The nanobody covers a mostly helical surface of a cell wall biosynthesis glycosyltransferase from Pseudomonadota, where exposed leucines lie among polar and charged side chains. Structures and changes in binding are all computed here, and none has been measured.

Target: MIDVIIPCYNAENTLLRSVQSALNQAELGKIWLIDDSSTDRTFELMLSLKKQFPKKICIEQMPKNGGVAKARNWGALQSEAEIIAFLDADDAYEPQALQVAQAVMDFCPDVSLVRLDLKPVGIAEKICHASSI

Starting nanobody: QVQLVETGGGLVQAGGSLRLSCATSGFSLSDDDAGWYRQAPGKERELVASILFGGIALYADSVKGRFTISRDNAKNTISLEMNSLKPDDTAVYYCNIWRIRNPDEDNWGQGTQVTVSS

Structure prediction before any mutation:
């Protein structure tokens, strides 16, 4: 099972598509929505999504806007999953994205981070260059 | 204060259609989430369809393409059109309003029975 971390800042218009793309993954554990002190209706949408998917969605809220890297790190610390994937709140997984990530982790046991055709954060690019999906 | 009344349940043959309606009072629908849940005997209540603030509809996989949720804010009603009904759709159907800005107020109707015969 793979947990997905979604840092969210002012994403009221894009977050649903991102969350749905993660919910469609068979390998999905939990989705961690980390609000980075949004000022639009993003947090209200996160609460709505938690209500609709209470066993899959977890919510955290940063005390102030600290940027995407801090929100990602906080989400990763909350997860107890062996495998963590990141998804930006304005992006979406392609079908079977987490299936491919799982297969890479199974064949390369020293890999702990897989990039899934998303805009990488700098540290993630240095750590993982496994095949893109 | 907030009241929810479901109507439109009943007995229908497989392949048939029903329209459930939920009359609401005591709030404005435009800022809150609404949904339909169902509970078959011996099973947990499950989400069937929801319509979020902003008008976005979400559906359980088991009903996609067959059920349609809608909201009429002027009439304070939430509706569920159910087509191509199957015996597995037999359950008590509950209307739900969730007040996002008052989350301790999770409002449910009394339910309406839907029975689908083969």
């Amino acid at each position: 099972m793979i947990d997905v971390i979604i840092p969210c800042y002012n994403a009221e218009n894009t977050l649903l598509r991102s969350v749905q793309s993660a919910l469609n993954q068979a390998e999905l554990g939990k989705i961690w929505l980390i609000d980075d002190s949004s000022t639009d209706r993003t947090f209200e949408l996160m609460l709505s999504l938690k209500k609709q998917f209470p066993k899959k969605i977890c919510i955290e809220q940063m005390p102030k806007n600290g940027g995407v890297a801090k929100a990602r790190n906080w989400g990763a610390l909350q997860s107890e999953a062996e495998i963590i994937a990141f998804l930006d709140a304005d992006d979406a997984y392609e079908p079977q994205a987490l299936q491919v990530a799982q297969a890479v982790m199974d064949f390369c046991p020293d890999v702990s981070l897989v990039r899934l055709d998303l805009k990488p954060v700098g540290i993630a690019e240095k750590i993982c260059h496994a095949s893109s999906i | 204060q907030v009241q929810l009344v479901e109507t439109g349940g009943g007995l229908v043959q497989a392949g048939g259609s029903l329209r459930l309606s939920c009359a609401t009072s005591g709030f404005s629908l435009s800022d809150d989430d609404a949904g339909w849940y169902r509970q078959a005997p011996g099973k947990e209540r499950e989400l069937v369809a929801s319509i979020l603030f902003g008008g976005i509809a979400l559906y359980a996989d088991s009903v996609k393409g067959r059920f349609t949720i809608s909201r009429d804010n002027a009439k304070n009603t939430i509706s569920l059109e159910m087509n191509s009904l199957k015996p597995d759709d037999t359950a008590v159907y509950y209307c739900n309003i969730w007040r996002i800005r008052n989350p301790d107020e999770d409002n449910w109707g009394q339910g309406t029975q839907v029975t689908v015969s083969s």

Numbering is sequential along each chain, not by an antibody scheme, and mutations are always in the binder. At the start, binder Leu52, Phe53 and Trp98 lie along the target helix spanning Glu44 to Gln52, while binder Ile56 and Leu58 reach target Leu16. Binder Asp33 and Ser50 hydrogen-bond to target Ser48 and Gln52, respectively, and salt bridges include binder Asp31 to target Arg41 and binder Arg101 to target Glu44. This design is the current lead until a mutant outranks it.

L52E ranks far lower than the current lead. The CDR2 leucine rests against target Ser48 and Gln52, whereas the glutamate mutant cannot be placed reliably on the target. A likely reason is the cost of burying a carboxylate without a compensating charge.

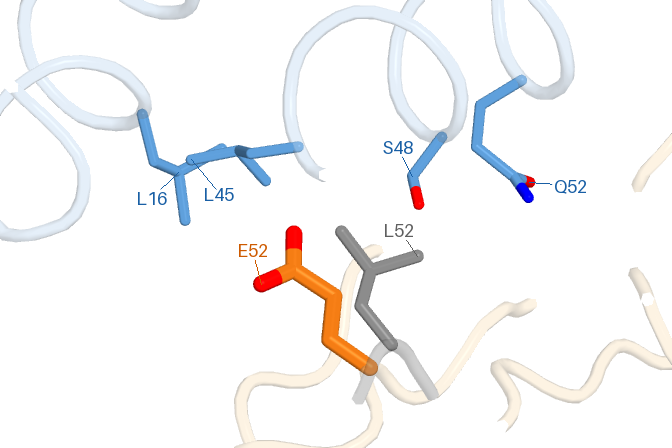
L52E is overlaid on the earlier design's pose near target Leu16, Leu45, Ser48 and Gln52, with the old side chain gray, the new one orange and target residues blue. In every panel, a dashed line is a polar contact in that particular model; the description keeps to bonds found in a majority of the models.

L52T+W98F is far inferior by the score, and its binding mode is uncertain. Both side chains shrink: binder Leu52 had covered target Ser48 and Gln52, and Trp98 in CDR3 had covered target Leu47 and Lys51. Lost nonpolar surface is a plausible cause, though either mutation could be responsible.

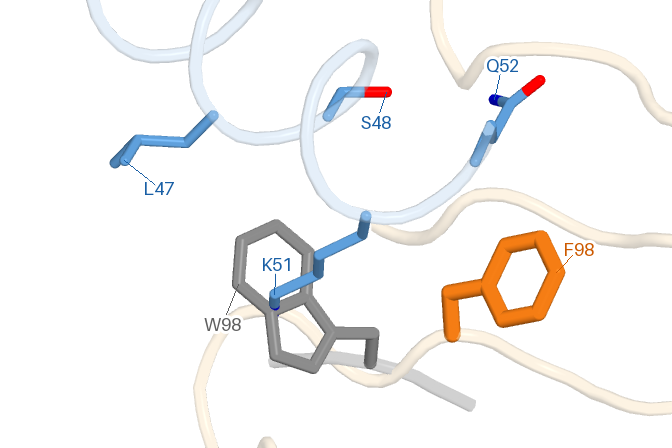
W98F is shown with target Leu47, Ser48, Lys51 and Gln52.

With I56Q, the modelled interface improves. Glutamine keeps the isoleucine's contact with target Leu16, while binder Tyr37 gains a hydrogen bond to target Gln52 and binder Leu58 reaches target Gln20. The benefit may therefore be indirect, with an unbranched side chain letting the binder settle differently. This mutant becomes the current lead.

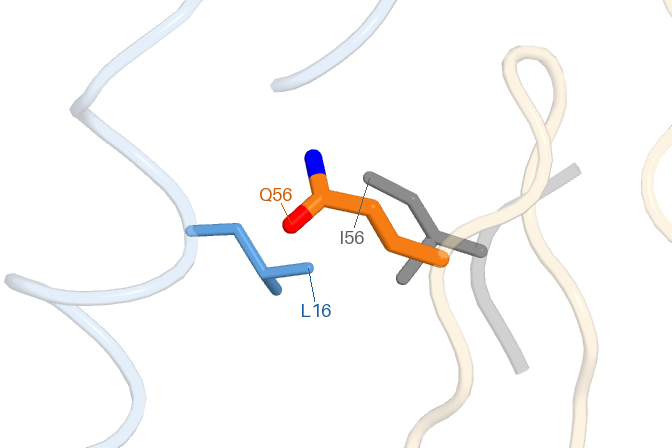
I56Q is shown beside target Leu16.

F53Y+L58R is expected to be a much weaker binder and has no dependable predicted pose. In the current lead, binder Phe53 lies against target Arg41, Glu44 and Leu45, and binder Leu58 against target Leu16, Gln20, Gln52 and Phe53. An added hydroxyl or a positive charge may be hard to accommodate at these partly nonpolar sites.

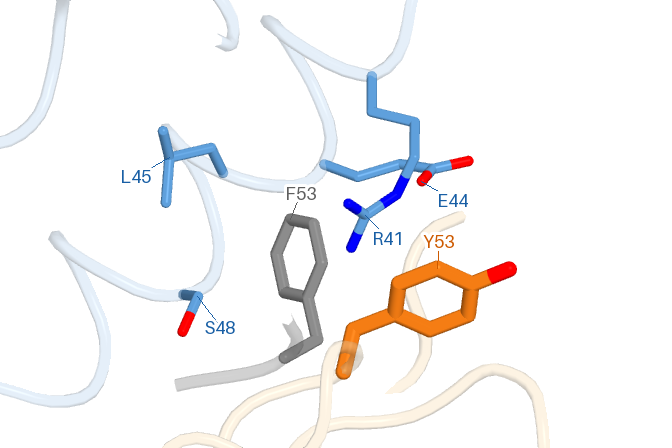
F53Y is shown with target Arg41, Glu44, Leu45 and Ser48.

D33V is computed to be strongly unfavorable, leaving the binder's position unresolved. Valine cannot reproduce the hydrogen bond from this CDR1 aspartate to target Ser48. Since nothing else changes, the result suggests that this polar contact helps anchor the complex.

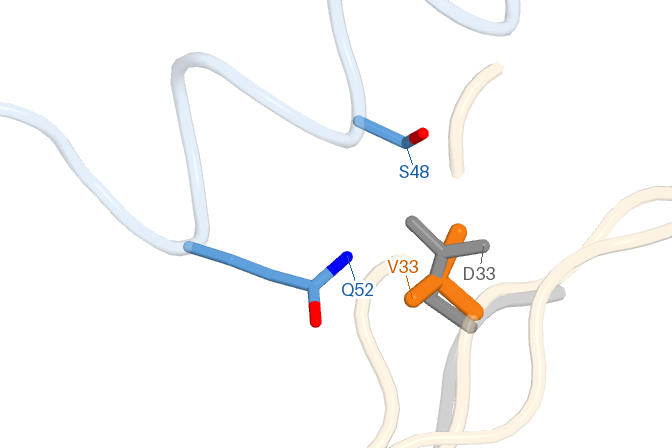
D33V is shown with target Ser48 and Gln52.

D33N+W98E ranks far below the current lead, with no convincing arrangement of the two chains. Asparagine could in principle still hydrogen-bond to target Ser48, but it lacks the aspartate's charge. Glutamate might pair with target Lys51, yet it gives up the broad ring that also covers target Leu47. The two effects cannot be separated.

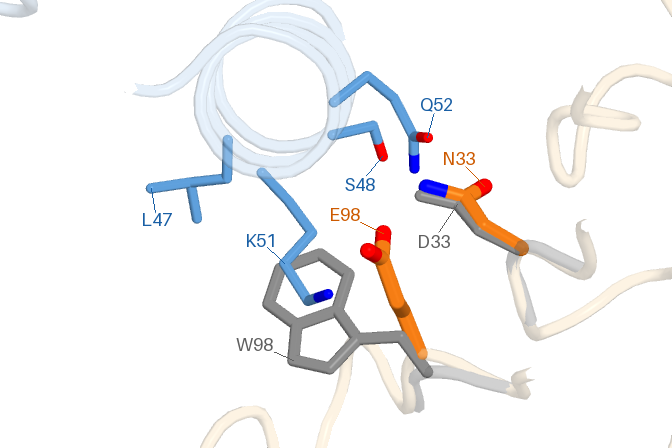
D33N+W98E is overlaid on the earlier design's pose, with target Leu47, Ser48, Lys51 and Gln52.

For S30Y+W98R, the modelled interface deteriorates sharply and the pose becomes unreliable. Binder Ser30 had formed a backbone hydrogen bond to target Arg41, which a bulky tyrosine might disturb. Arginine at binder position 98 removes the aromatic cover from target Leu47 and could repel target Lys51.

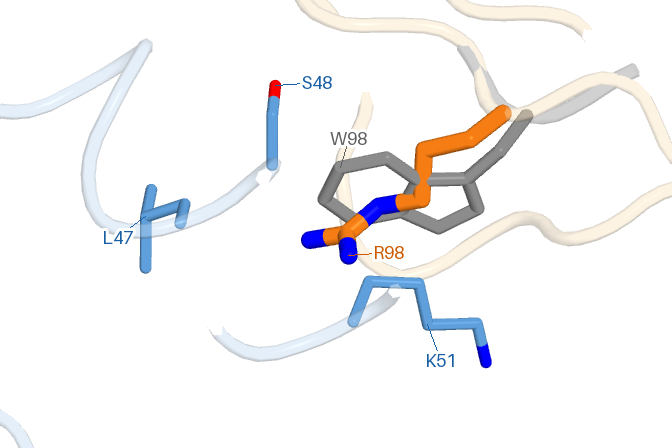
W98R is shown with target Leu47, Ser48 and Lys51.

D33E+L58I is much inferior by the score, although both mutations are conservative. No trustworthy complex emerges, so the explanation is tentative. Glutamate may be too long for the hydrogen bond to target Ser48, and isoleucine, which branches nearer the backbone, may fit poorly against target Leu16, Gln20, Gln52 and Phe53.

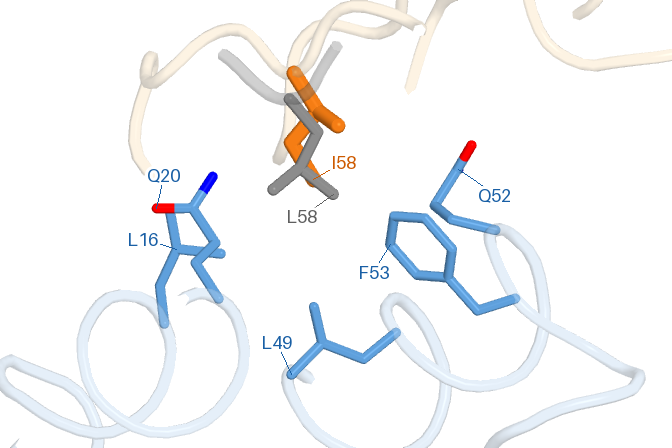
L58I is shown among target Leu16, Gln20, Leu49, Gln52 and Phe53.

L52T+F53Y is computed to be highly unfavorable and yields no well-defined pose. It adds hydroxyl groups at adjacent CDR2 positions that had presented hydrocarbon to the target helix, from Glu44 to Gln52. Each mutation has already appeared in a low-ranking pair, but neither is tested alone.

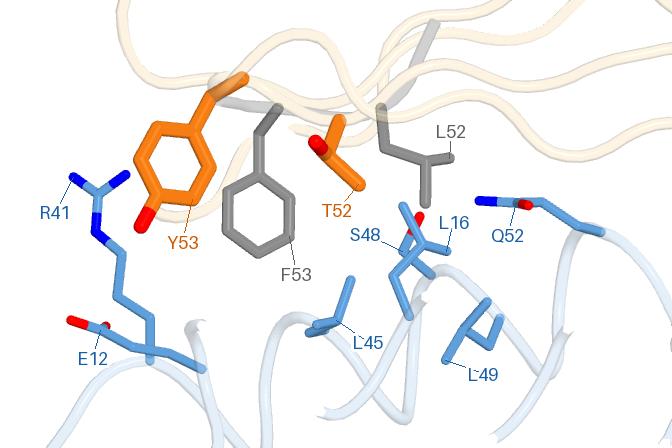
L52T+F53Y is shown with target Glu12, Leu16, Arg41, Leu45, Ser48, Leu49 and Gln52.

S50T+L52F is expected to be a stronger binder. Phenylalanine keeps the leucine's contacts with target Ser48 and Gln52 and extends to target Leu16 and Leu45, apparently filling the space between helices. Threonine sits against target Gln52 and hydrogen-bonds to it, where the serine of the current lead only grazes it.

Binder Gln56 also gains a hydrogen bond to the backbone of target Glu12, and binder Trp98 reaches target Ser48, although binder Leu58 leaves target Leu16. The mutations share the credit, and both pass into the current lead.

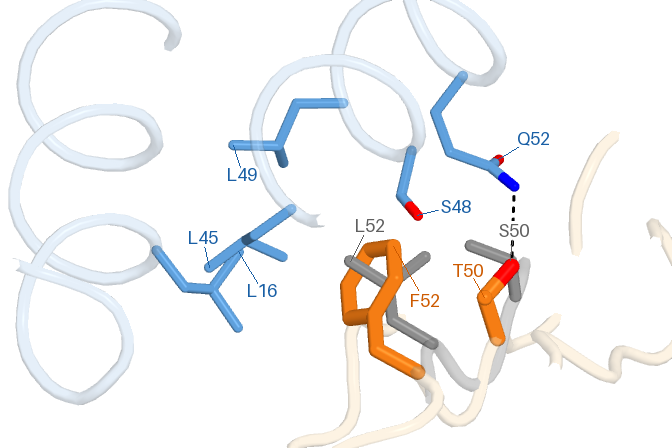
S50T+L52F is shown with target Leu16, Leu45, Ser48, Leu49 and Gln52.

D31L+L58D ranks much lower, and its placement on the target is doubtful. Binder Asp31 had made a backbone hydrogen bond to target Arg41, and leucine removes a negative charge near that arginine. Aspartate at binder position 58 puts a charge where leucine had met target Gln20, Gln52 and Phe53, probably a poor setting for it.

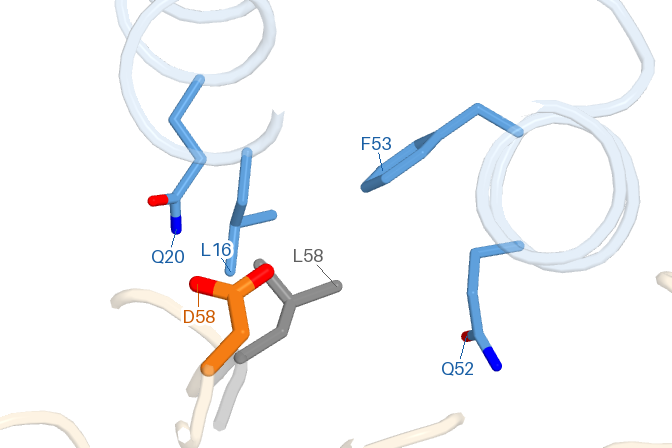
L58D is overlaid on the earlier design's pose, with target Leu16, Gln20, Gln52 and Phe53.

With F52N+L58V, the modelled interface deteriorates severely and no credible pose remains. A small amide replaces the ring that spans target Leu16, Leu45, Ser48 and Gln52, and valine shortens the reach toward target Gln20 and Phe53. Both changes plausibly leave nonpolar target surface uncovered.

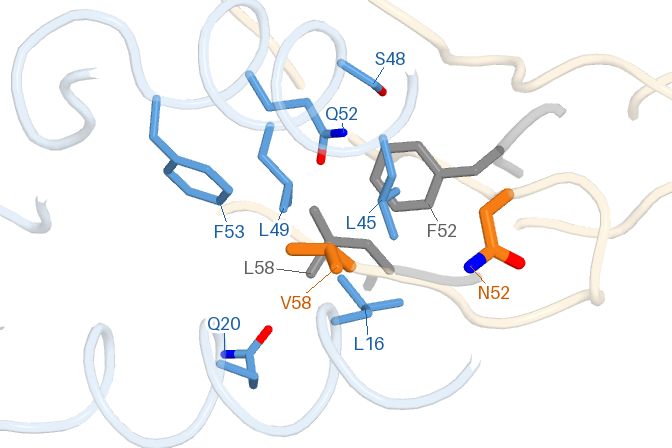
F52N+L58V is shown with target Leu16, Gln20, Leu45, Ser48, Leu49, Gln52 and Phe53.

F52L+I100L is inferior by the score. The restored leucine touches only target Leu16, losing the ring's contacts with target Leu45, Ser48 and Gln52, while binder Leu100 meets target Glu44 as isoleucine did. Binder Gln56 loses its hydrogen bond and binder Arg101 its salt bridge. New salt bridges, from binder Asp31 to target Arg41 and binder Glu44 to target Lys55, apparently do not compensate. This supports a role for the ring without isolating it.

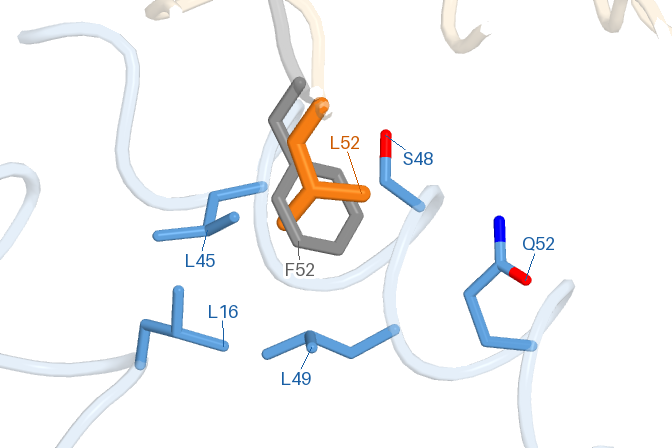
F52L is shown with target Leu16, Leu45, Ser48, Leu49 and Gln52.

F52Y+F53R is expected to bind far more weakly, and the prediction settles on no clear pose. Tyrosine keeps a ring but brings a hydroxyl toward target Leu16 and Leu45. Arginine replaces the phenylalanine lying against target Arg41, Glu44 and Leu45, where repulsion from Arg41 could offset any attraction to Glu44.

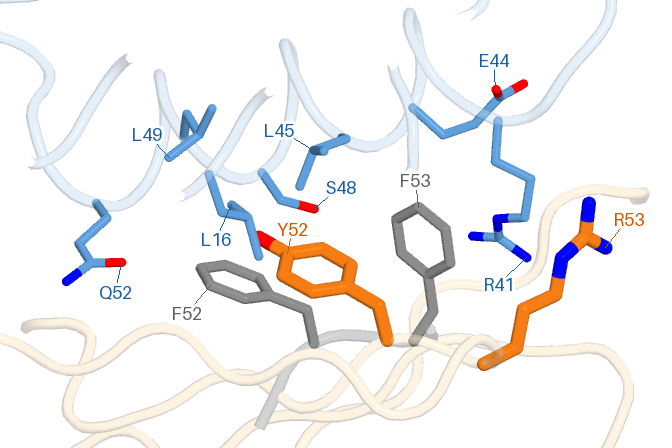
F52Y+F53R is shown with target Leu16, Arg41, Glu44, Leu45, Ser48, Leu49 and Gln52.

D33V+Q56N is computed to be very unfavorable. Valine touches target Ser48 and Gln52 but forfeits the hydrogen bond to Ser48. The shorter asparagine still meets target Leu16 but no longer bonds to the backbone of target Glu12. Binder Thr50 also loses its hydrogen bond, and gains such as a salt bridge from binder Asp31 to target Arg41 do not make up the deficit. Given its earlier effect alone, D33V may explain much of the drop.

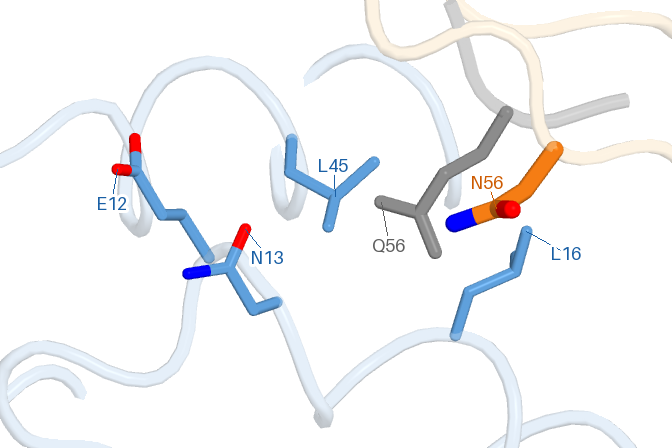
Q56N is shown with target Glu12, Asn13, Leu16 and Leu45.

S30D+I100P is superior by the score and becomes the current lead. Aspartate only brushes target Arg41, as serine did, and proline retains the isoleucine's contact with target Glu44. Binder Arg101 now also lies against target Glu44, while binder Thr50 loses its hold on target Gln52. These contacts do not clearly explain the gain; attraction to target Arg41 or a stiffer CDR3 may contribute.

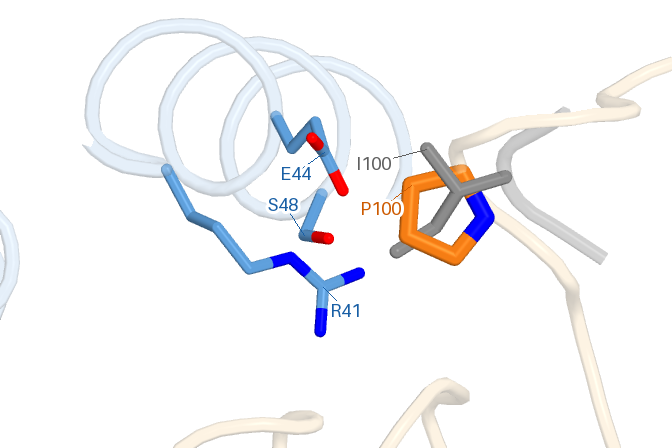
I100P is shown with target Arg41, Glu44 and Ser48.

The best design overall carries S30D+S50T+L52F+I56Q+I100P. It ranks far higher than the starting nanobody, and its interface is predicted with confidence.

Final nanobody: QVQLVETGGGLVQAGGSLRLSCATSGFSLDDDDAGWYRQAPGKERELVATIFFGGQALYADSVKGRFTISRDNAKNTISLEMNSLKPDDTAVYYCNIWRPRNPDEDNWGQGTQVTVSS

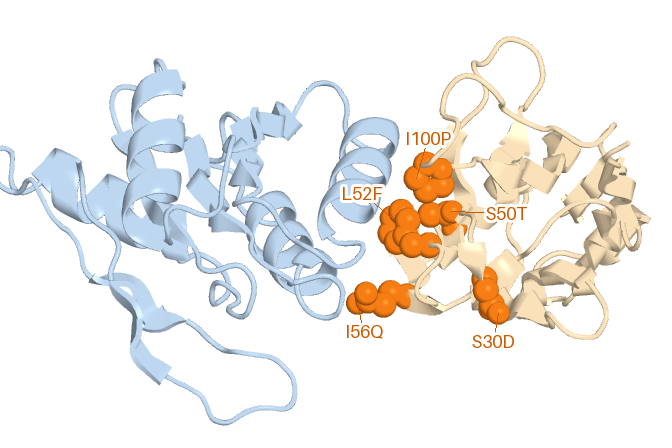
The whole final complex is shown with the target pale blue, the binder pale orange and side chains that differ from the start as orange spheres.

For this target, the predictions favor a nonpolar, largely aromatic core. Binder Phe52 covers target Leu16, Leu45, Ser48, Leu49 and Gln52, and binder Phe53 covers target Arg41, Glu44 and Leu45. Binder Trp98 lies over target Leu47, Ser48 and Lys51, with binder Leu58 against target Gln20, Gln52 and Phe53. Around this core, they favor aspartate at binder position 33 for the hydrogen bond to target Ser48, and glutamine at 56, long enough to reach the backbone of target Glu12. Binder Tyr37 bonds to target Gln52, while binder Asp31 and Arg101 pair with target Arg41 and Glu44, respectively. Binder Asp30, Thr50 and Pro100 are supported only as members of pairs.

The predictions argue against charged, more polar or smaller residues at binder positions 52, 53, 58 and 98, and against replacing binder Asp33. That evidence is most direct for positions 33 and 52, where single mutants rank far lower, and elsewhere rests on double mutants.